# Nanobody design against a Brachyspira Rrf2 family regulator

The nanobody covers a largely helical surface of an Rrf2 family transcriptional regulator from Brachyspira. CDR1 and CDR2 sit along a polar helix face, while CDR3 reaches across a hydrophobic patch to a glycine-rich strand.

Target sequence: MMYKIKVKSKYLTGINKMIIWVLNNDYHRPKDIFNILKIFYSNTLKIYIQNMLELNLLCIKKVNGIGGIYVNKNFDGEYFYLNIEDDSINLNSLDKKEKCKIIKNNLINKSTIKALSLKNISVCY

Starting nanobody: QVQLQESGGGLVQPGGSLRLSCAASGDISNVLRSGWYRQAPGHQRELVAVKSNVLPDIYTESVKGRFTISRDNARKMVYLQMNSLKPEDTAVYYCNAYILLFGSDDVSLEDYWGQGTQVTVSS

Computed backbone of the complex, before any changes:
């Protein structure tokens, strides 16, 4: 069953959204990202990118041998998508502790749980 | 290029304390994770403690409540305070850093290790 989980608003501030917008417009290399967003200091942008990478909202991919920054394929800029193959599980019927445990066990990167709002989880389909 | 150097190891009696230090040189402004690992003779290297930017500190169960990881970004230092030391804590301790490296044309995520420092807790 595919679930749609909102990312906490504290991780989707204006600078986060601007970085995501640049990446969604197919700019993945530091020089392009920093040039487009040059109204901000590059060290500020690096900190935001680093935090989103740590939370697995962004990832690094090599394309033609060159490393670039990408939005994670399971993240659409607002929601994180998670497939839980055990259809006997209903996340919305679980208390917060059990919900958190199951979500962590199904995340590729467990650190992503820190970014997720567990209060309102939607089923996709 | 980043280099890590551990210090502060040594011989200590059971119940004693040591503070390990890890000095980093090079560009460490974008450290995703800093950590301490250990390897005893005849064993695989195991995680001891991890510090990250947005996540809680992680400790292996056998050191929880006794060891504390800390980081001083201004001094480019990572520390492991080890209290109530036991003979089973005897190992070579390694500093580790997971660093995001920005080039102008690319970006990479790199894993760096120190040379290790010996901690011996005499029974």
């Amino acid at each position: 069953m595919m679930y749609k989980i909102k990312v906490k608003s504290k991780y989707l501030t204006g600078i986060n959204k601007m970085i995501i917008w640049v990446l969604n417009n197919d700019y993945h290399r530091p020089k392009d990202i920093f040039n487009i967003l040059k109204i901000f200091y590059s060290n500020t942008l690096k900190i935001y990118i680093q935090n989103m990478l740590e939370l697995n909202l962004l990832c690094i991919k090599k394309v033609n041998g060159i490393g670039g920054i990408y939005v994670n394929k399971n993240f659409d800029g607002e929601y994180f998508y998670l497939n839980i193959e055990d259809d006997s599980i209903n996340l919305n019927s679980l208390d917060k502790k059990e919900k958190c445990k199951i979500i962590k066990n199904n995340l590729i990167n467990k650190s992503t749980i820190k970014a997720l709002s567990l209060k309102n989880i939607s089923v996709c389909y | 290029q980043v280099q890590l150097q551990e210090s502060g190891g040594g011989l200590v009696q059971p119940g004693g304390s040591l503070r390990l230090s890890c000095a980093a040189s090079g560009d460490i402004s974008n450290v995703l994770r800093s950590g301490w690992y250990r390897q005893a003779p005849g064993h695989q290297r195991e995680l001891v403690a991890v510090k990250s930017n947005v996540l809680p500190d992680i400790y292996t169960e056998s050191v929880k409540g006794r060891f504390t990881i800390s980081r001083d970004n201004a001094r480019k230092m990572v520390y492991l305070q080890m209290n109530s030391l036991k003979p089973e804590d005897t190992a070579v301790y390694y500093c580790n850093a997971y660093i995001l490296l920005f080039g102008s044309d690319d970006v990479s995520l790199e894993d760096y290790w120190g040379q290790g420092t010996q901690v011996t807790v005499s029974s």

Structures and rankings all come from computational prediction, not measurement. Mutations are in the nanobody, numbered sequentially along its chain. Each variant is built on and compared with the baseline, the best design so far.

## 1. L55K

L55K ranks far lower. The CDR2 leucine rests against target S111 and K114, whereas the lysine variant cannot be placed reliably. Repulsion from target K114 is one possible cause.

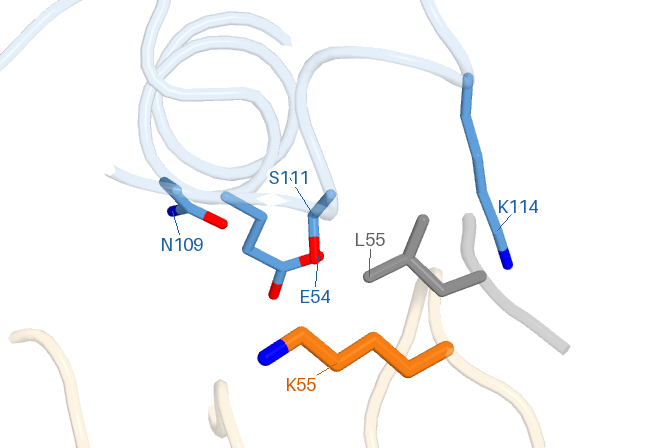
L55K near target E54, S111 and K114, with the old side chain gray, the new one orange and target residues blue. Throughout, dashed lines are the polar contacts of just the one model drawn; some don't hold up in repeat predictions, and the text doesn't count them.

## 2. I99L

I99L is predicted to be harmless but brings no gain, and is not kept. Neither isomer at this CDR3 position touches the target consistently. Binder D105 loses its salt bridge to target K31, apparently at little cost.

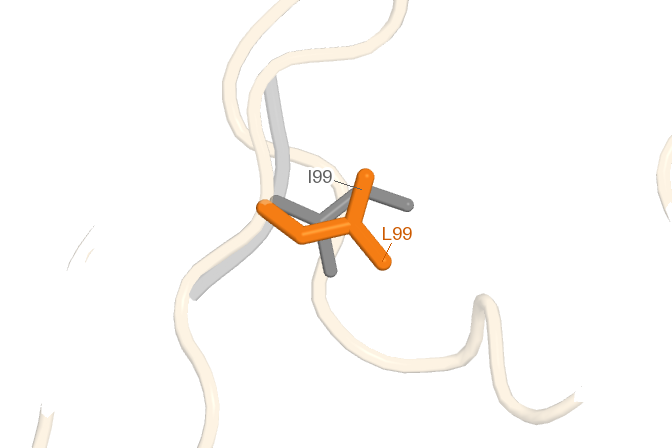
I99L, with no target residue close enough to draw.

## 3. S52G+F102W

S52G+F102W ranks higher and becomes the baseline. In CDR2, glycine gives up the serine's hydrogen bond to target E54. In CDR3, tryptophan keeps the phenylalanine's packing against target P30, F34, K46 and I49, extends to I69 and hydrogen-bonds to Q50. Its larger ring and polar NH plausibly suit this site, though neither mutation is tested alone.

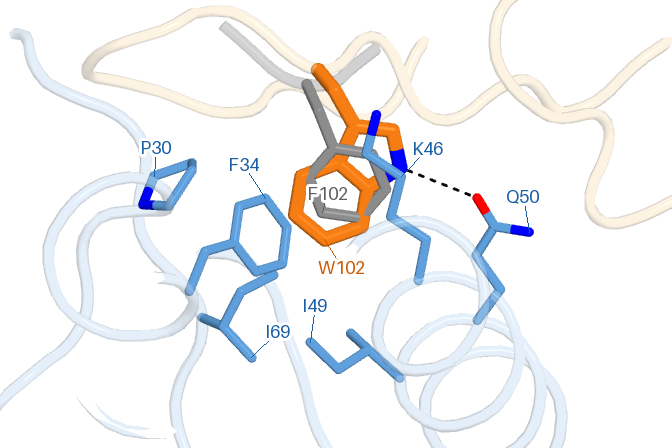
F102W among target P30, F34, K46, I49, Q50 and I69.

## 4. G52S+V107L

G52S+V107L ranks worse. Serine restores the hydrogen bond to target E54. In CDR3, leucine keeps the valine's neighbours, target P30, I60, G68 and I69, but loses its backbone hydrogen bond to G67. Binder L100 also leaves target L53 and I60. The longer side chain may displace the loop, but the serine could contribute too.

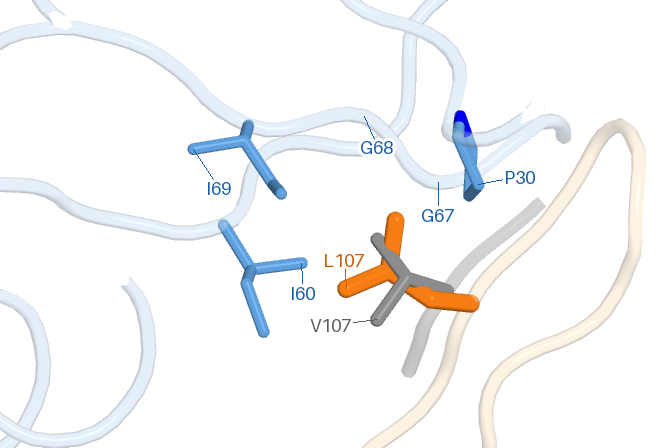
V107L beside target P30, I60 and G67 to I69.

## 5. D106S

D106S ranks about level, so the baseline stands. Both residues lie against target G67, suggesting that this CDR3 position does not need a negative charge.

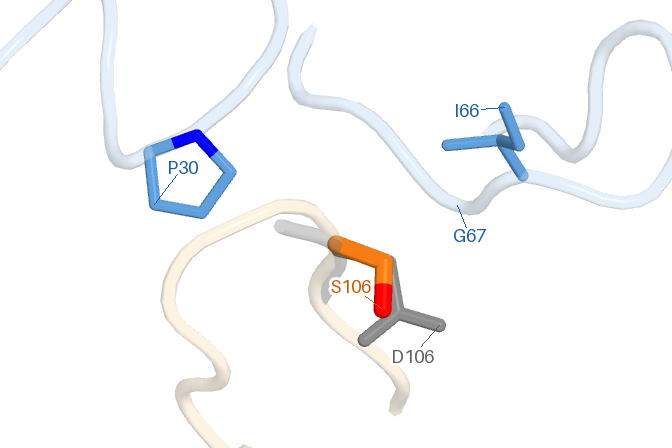
D106S near target P30, I66 and G67.

## 6. N53H+V107T

N53H+V107T is expected to reduce affinity sharply. In the baseline, binder N53 in CDR2 makes a backbone hydrogen bond to target E54, and binder V107 occupies a hydrophobic site. The variant has no dependable binding pose. Burying threonine's hydroxyl could be costly, but the histidine may equally be responsible.

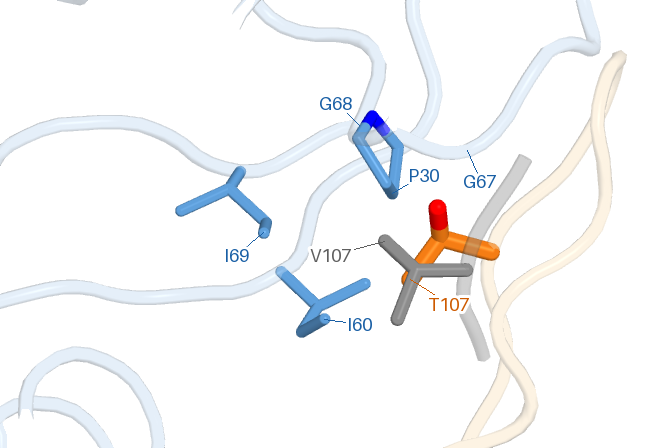
V107T with target P30, I60 and G67 to I69.

## 7. G103V+S108R

G103V+S108R, both in CDR3, ranks much lower. Position 103 only grazes target P30 before and after, and position 108 stays without a consistent partner. Nearby contacts shift, with some gained, so they do not explain the drop. The loop may need glycine's flexibility.

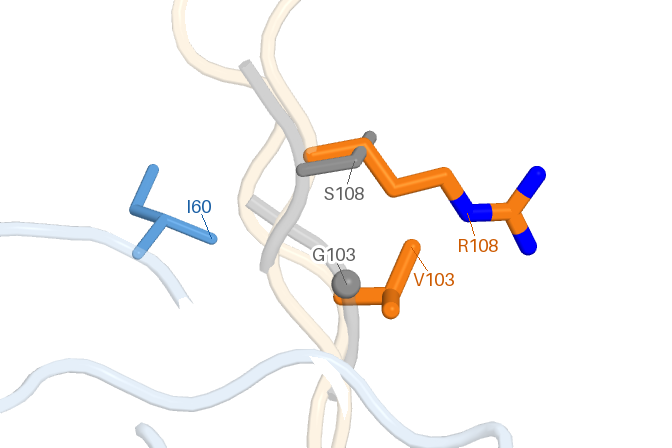
G103V and S108R with target I60.

## 8. D106L

D106L is predicted to be very harmful. The aspartate lies against target G67, but with leucine no reliable complex emerges. Since serine is tolerated, this spot seems to favor a short polar side chain over a bulky hydrophobic one.

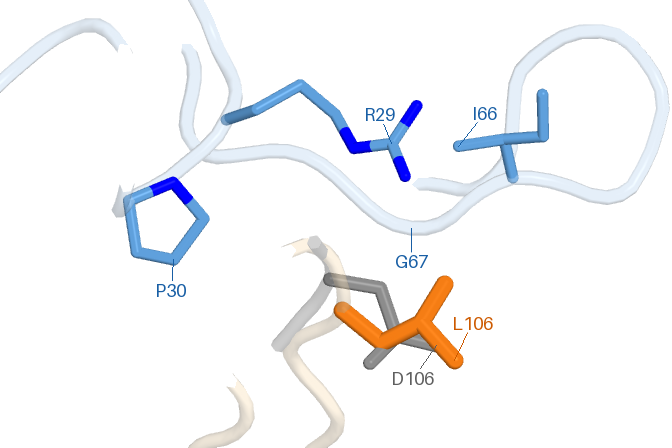
D106L near target R29, P30, I66 and G67.

## 9. W102D+V107H

W102D+V107H ranks far worse, and its position on the target is uncertain. Aspartate replaces the ring that packs against target F34 and I49, while histidine replaces the valine beside target I60 and I69. Both put polar groups into hydrophobic surroundings, and either could account for the result.

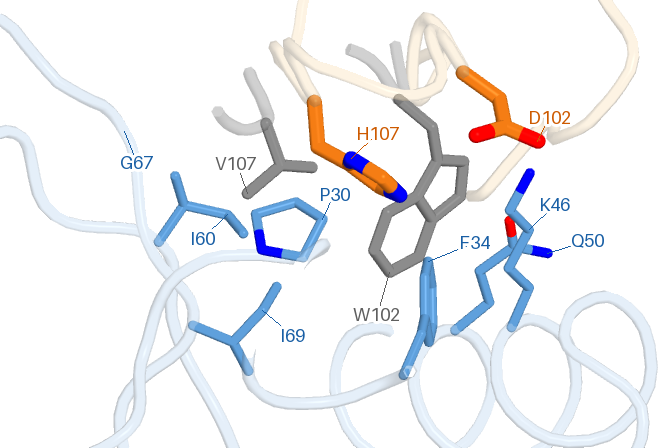
W102D+V107H laid onto the earlier design's pose, with target P30, F34, K46, Q50, I60, G67 and I69.

## 10. L55F+G103S

L55F+G103S ranks far below the baseline. Phenylalanine keeps the leucine's packing on target E54 and S111 and adds K114, but loses the backbone hydrogen bond to E54. Serine, like glycine, just brushes target P30, and binder L100 loses target I60. Either bulk at 55 or a stiffer backbone at 103 might be the cause.

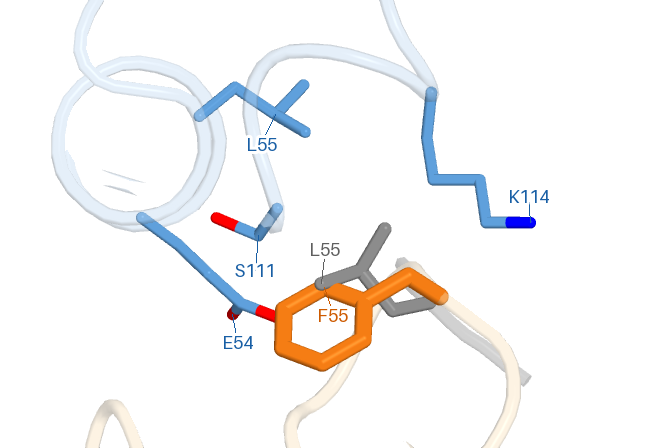
L55F beside target E54, L55, S111 and K114.

## 11. N30Q+D106K

N30Q+D106K is expected to reduce affinity. In CDR1, glutamine lies against target Q50 just as asparagine does. Lysine trades the aspartate's packing on target G67 for glancing contact with P30, I66 and G67. A long positive side chain may suit this spot poorly, although the two effects cannot be separated.

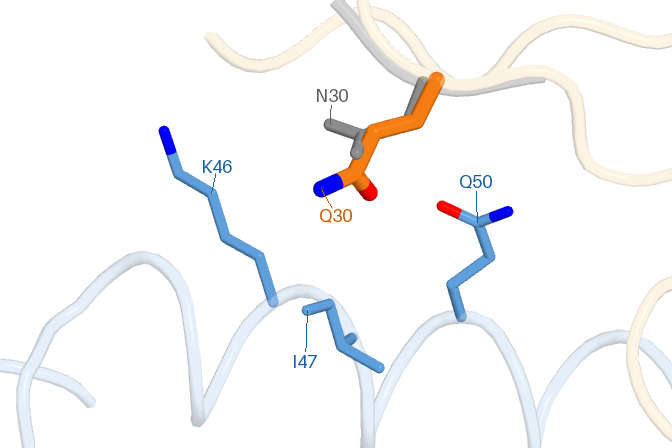
N30Q near target K46, I47 and Q50.

## 12. L55G

L55G is predicted to be helpful and is carried forward. Glycine gives up the leucine's packing on target E54 and S111 yet retains the backbone hydrogen bond to E54. Together with the lysine and phenylalanine variants, this suggests that the backbone matters here and a large side chain gets in the way.

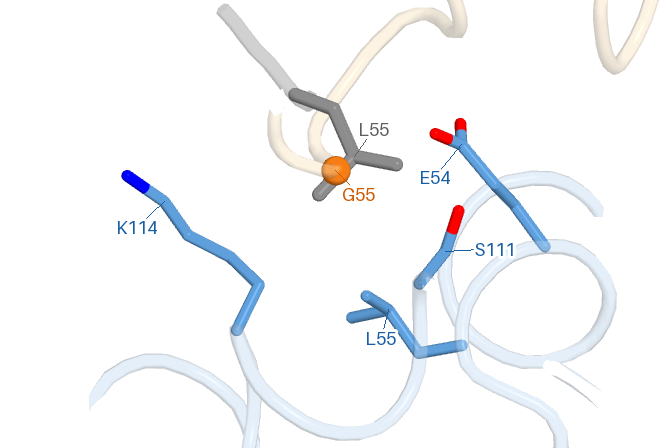
L55G with target E54, L55, S111 and K114.

## 13. D106S

On the updated baseline, D106S again leaves the ranking essentially unchanged and is not adopted. Serine preserves the aspartate's contact with target G67, consistent with either short polar residue fitting.

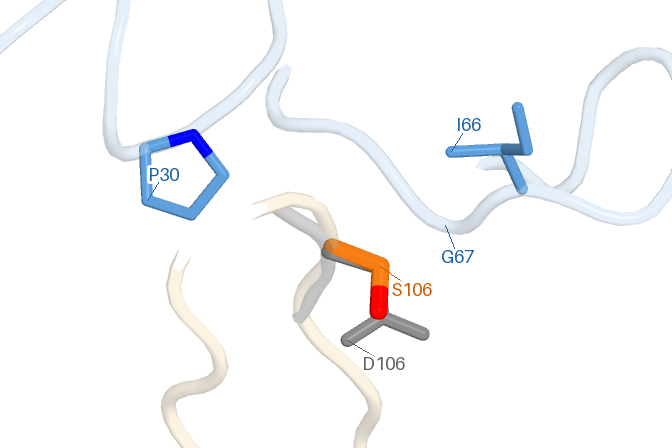
D106S beside target P30, I66 and G67.

## 14. N30G

N30G ranks better and joins the baseline. Glycine loses most of the asparagine's contact with target Q50, and binder L100 also stops packing there. In exchange, backbone hydrogen bonds form from binder S29 to target Q50 and from binder D105 to target R29. Removing the side chain may let CDR1 settle more favorably against the helix.

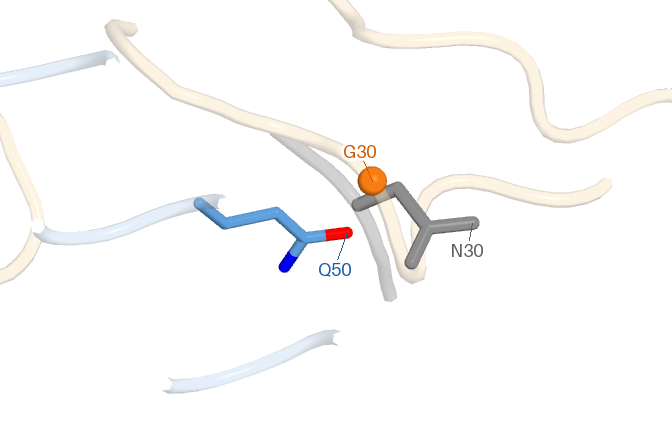
N30G next to target Q50.

## 15. G30L

G30L is expected to reduce affinity greatly. Leucine makes no more contact with target Q50 than glycine does, and the new hydrogen bonds from binder S29 and D105 disappear. Packing gained by binder L32 and L100 on target E54 and Q50 does not compensate. As asparagine also trails glycine, this position appears to favor having no side chain.

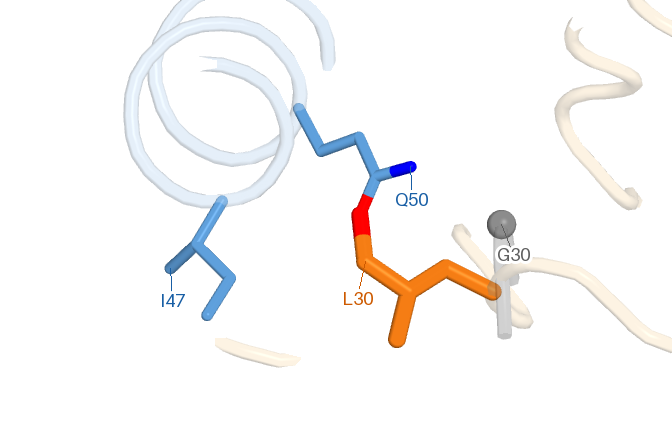
G30L near target I47 and Q50.

## 16. R33P

R33P, in CDR1, ranks much worse. Arginine only skims target N109, whereas proline packs against target E54. However, binder S29 loses its backbone hydrogen bond to target Q50. Proline's rigid ring may reshape the loop at a cost that outweighs the added contact.

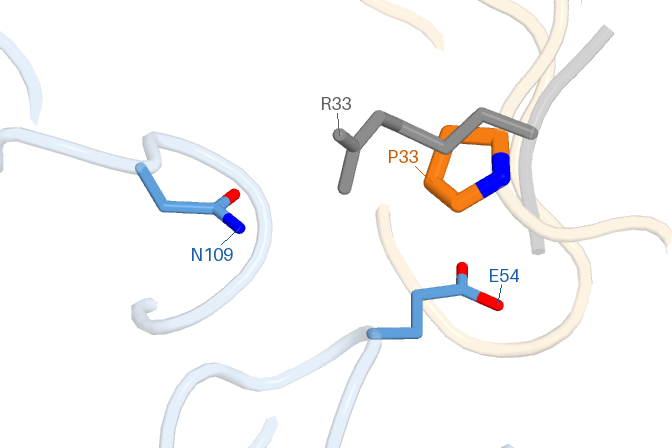
R33P with target E54 and N109.

## 17. L32N

L32N is predicted to be harmful. The CDR1 leucine packs on target Q50, while asparagine contacts target E54 instead. CDR3 changes too: binder D105 loses its contacts with target R29 and K31, and binder V107 leaves target P30. The leucine's hydrophobic bulk may help seat both loops.

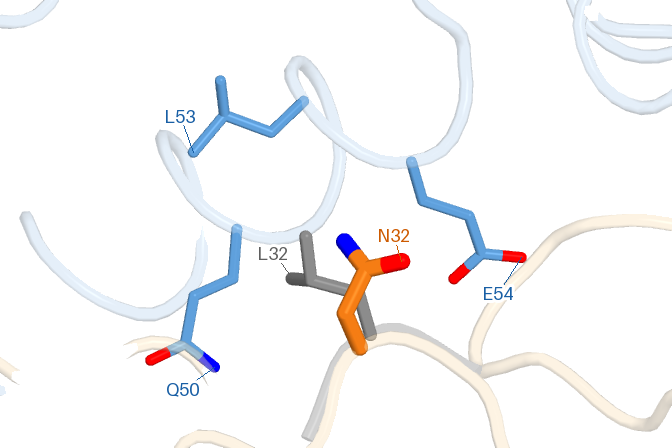
L32N near target Q50, L53 and E54.

## The resulting design

The best design, variant 14, carries N30G+S52G+L55G+F102W. It ranks far higher than the start, and its interface is predicted with confidence.

Final nanobody: QVQLQESGGGLVQPGGSLRLSCAASGDISGVLRSGWYRQAPGHQRELVAVKGNVGPDIYTESVKGRFTISRDNARKMVYLQMNSLKPEDTAVYYCNAYILLWGSDDVSLEDYWGQGTQVTVSS

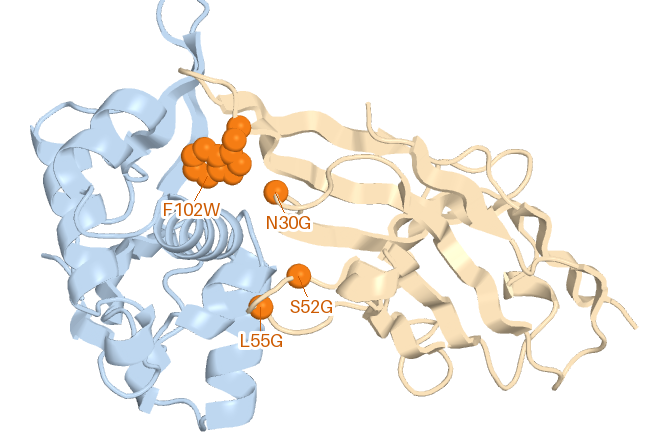
The whole final complex, with the target pale blue, the binder pale orange and side chains that differ from the start as orange spheres.

## What this target wants from a binder

The predictions favor a hydrophobic CDR3 anchor. Binder W102 lays a large aromatic ring against target P30, F34, K46, I49 and I69 and hydrogen-bonds to Q50. Binder V107 fits beside target I60 and I69 while pairing its backbone with G67, and binder L100 and L109 add packing around target I60. Binder D105 forms a salt bridge with target R29, and position 106 accepts a short polar residue, aspartate or serine.

Along the helix bearing target Q50 and E54, the predictions favor backbone hydrogen bonds, made by binder S29 and residues 53 to 55. Glycine ranks best of the residues tried at binder positions 30 and 55, while binder L32 and V54 supply packing.

Mutations to avoid are bulky residues at binder positions 30, 55 and 106, proline at 33 and asparagine at 32. Replacing binder W102, G103 or V107 also looks unfavorable, though that evidence comes only from paired mutations.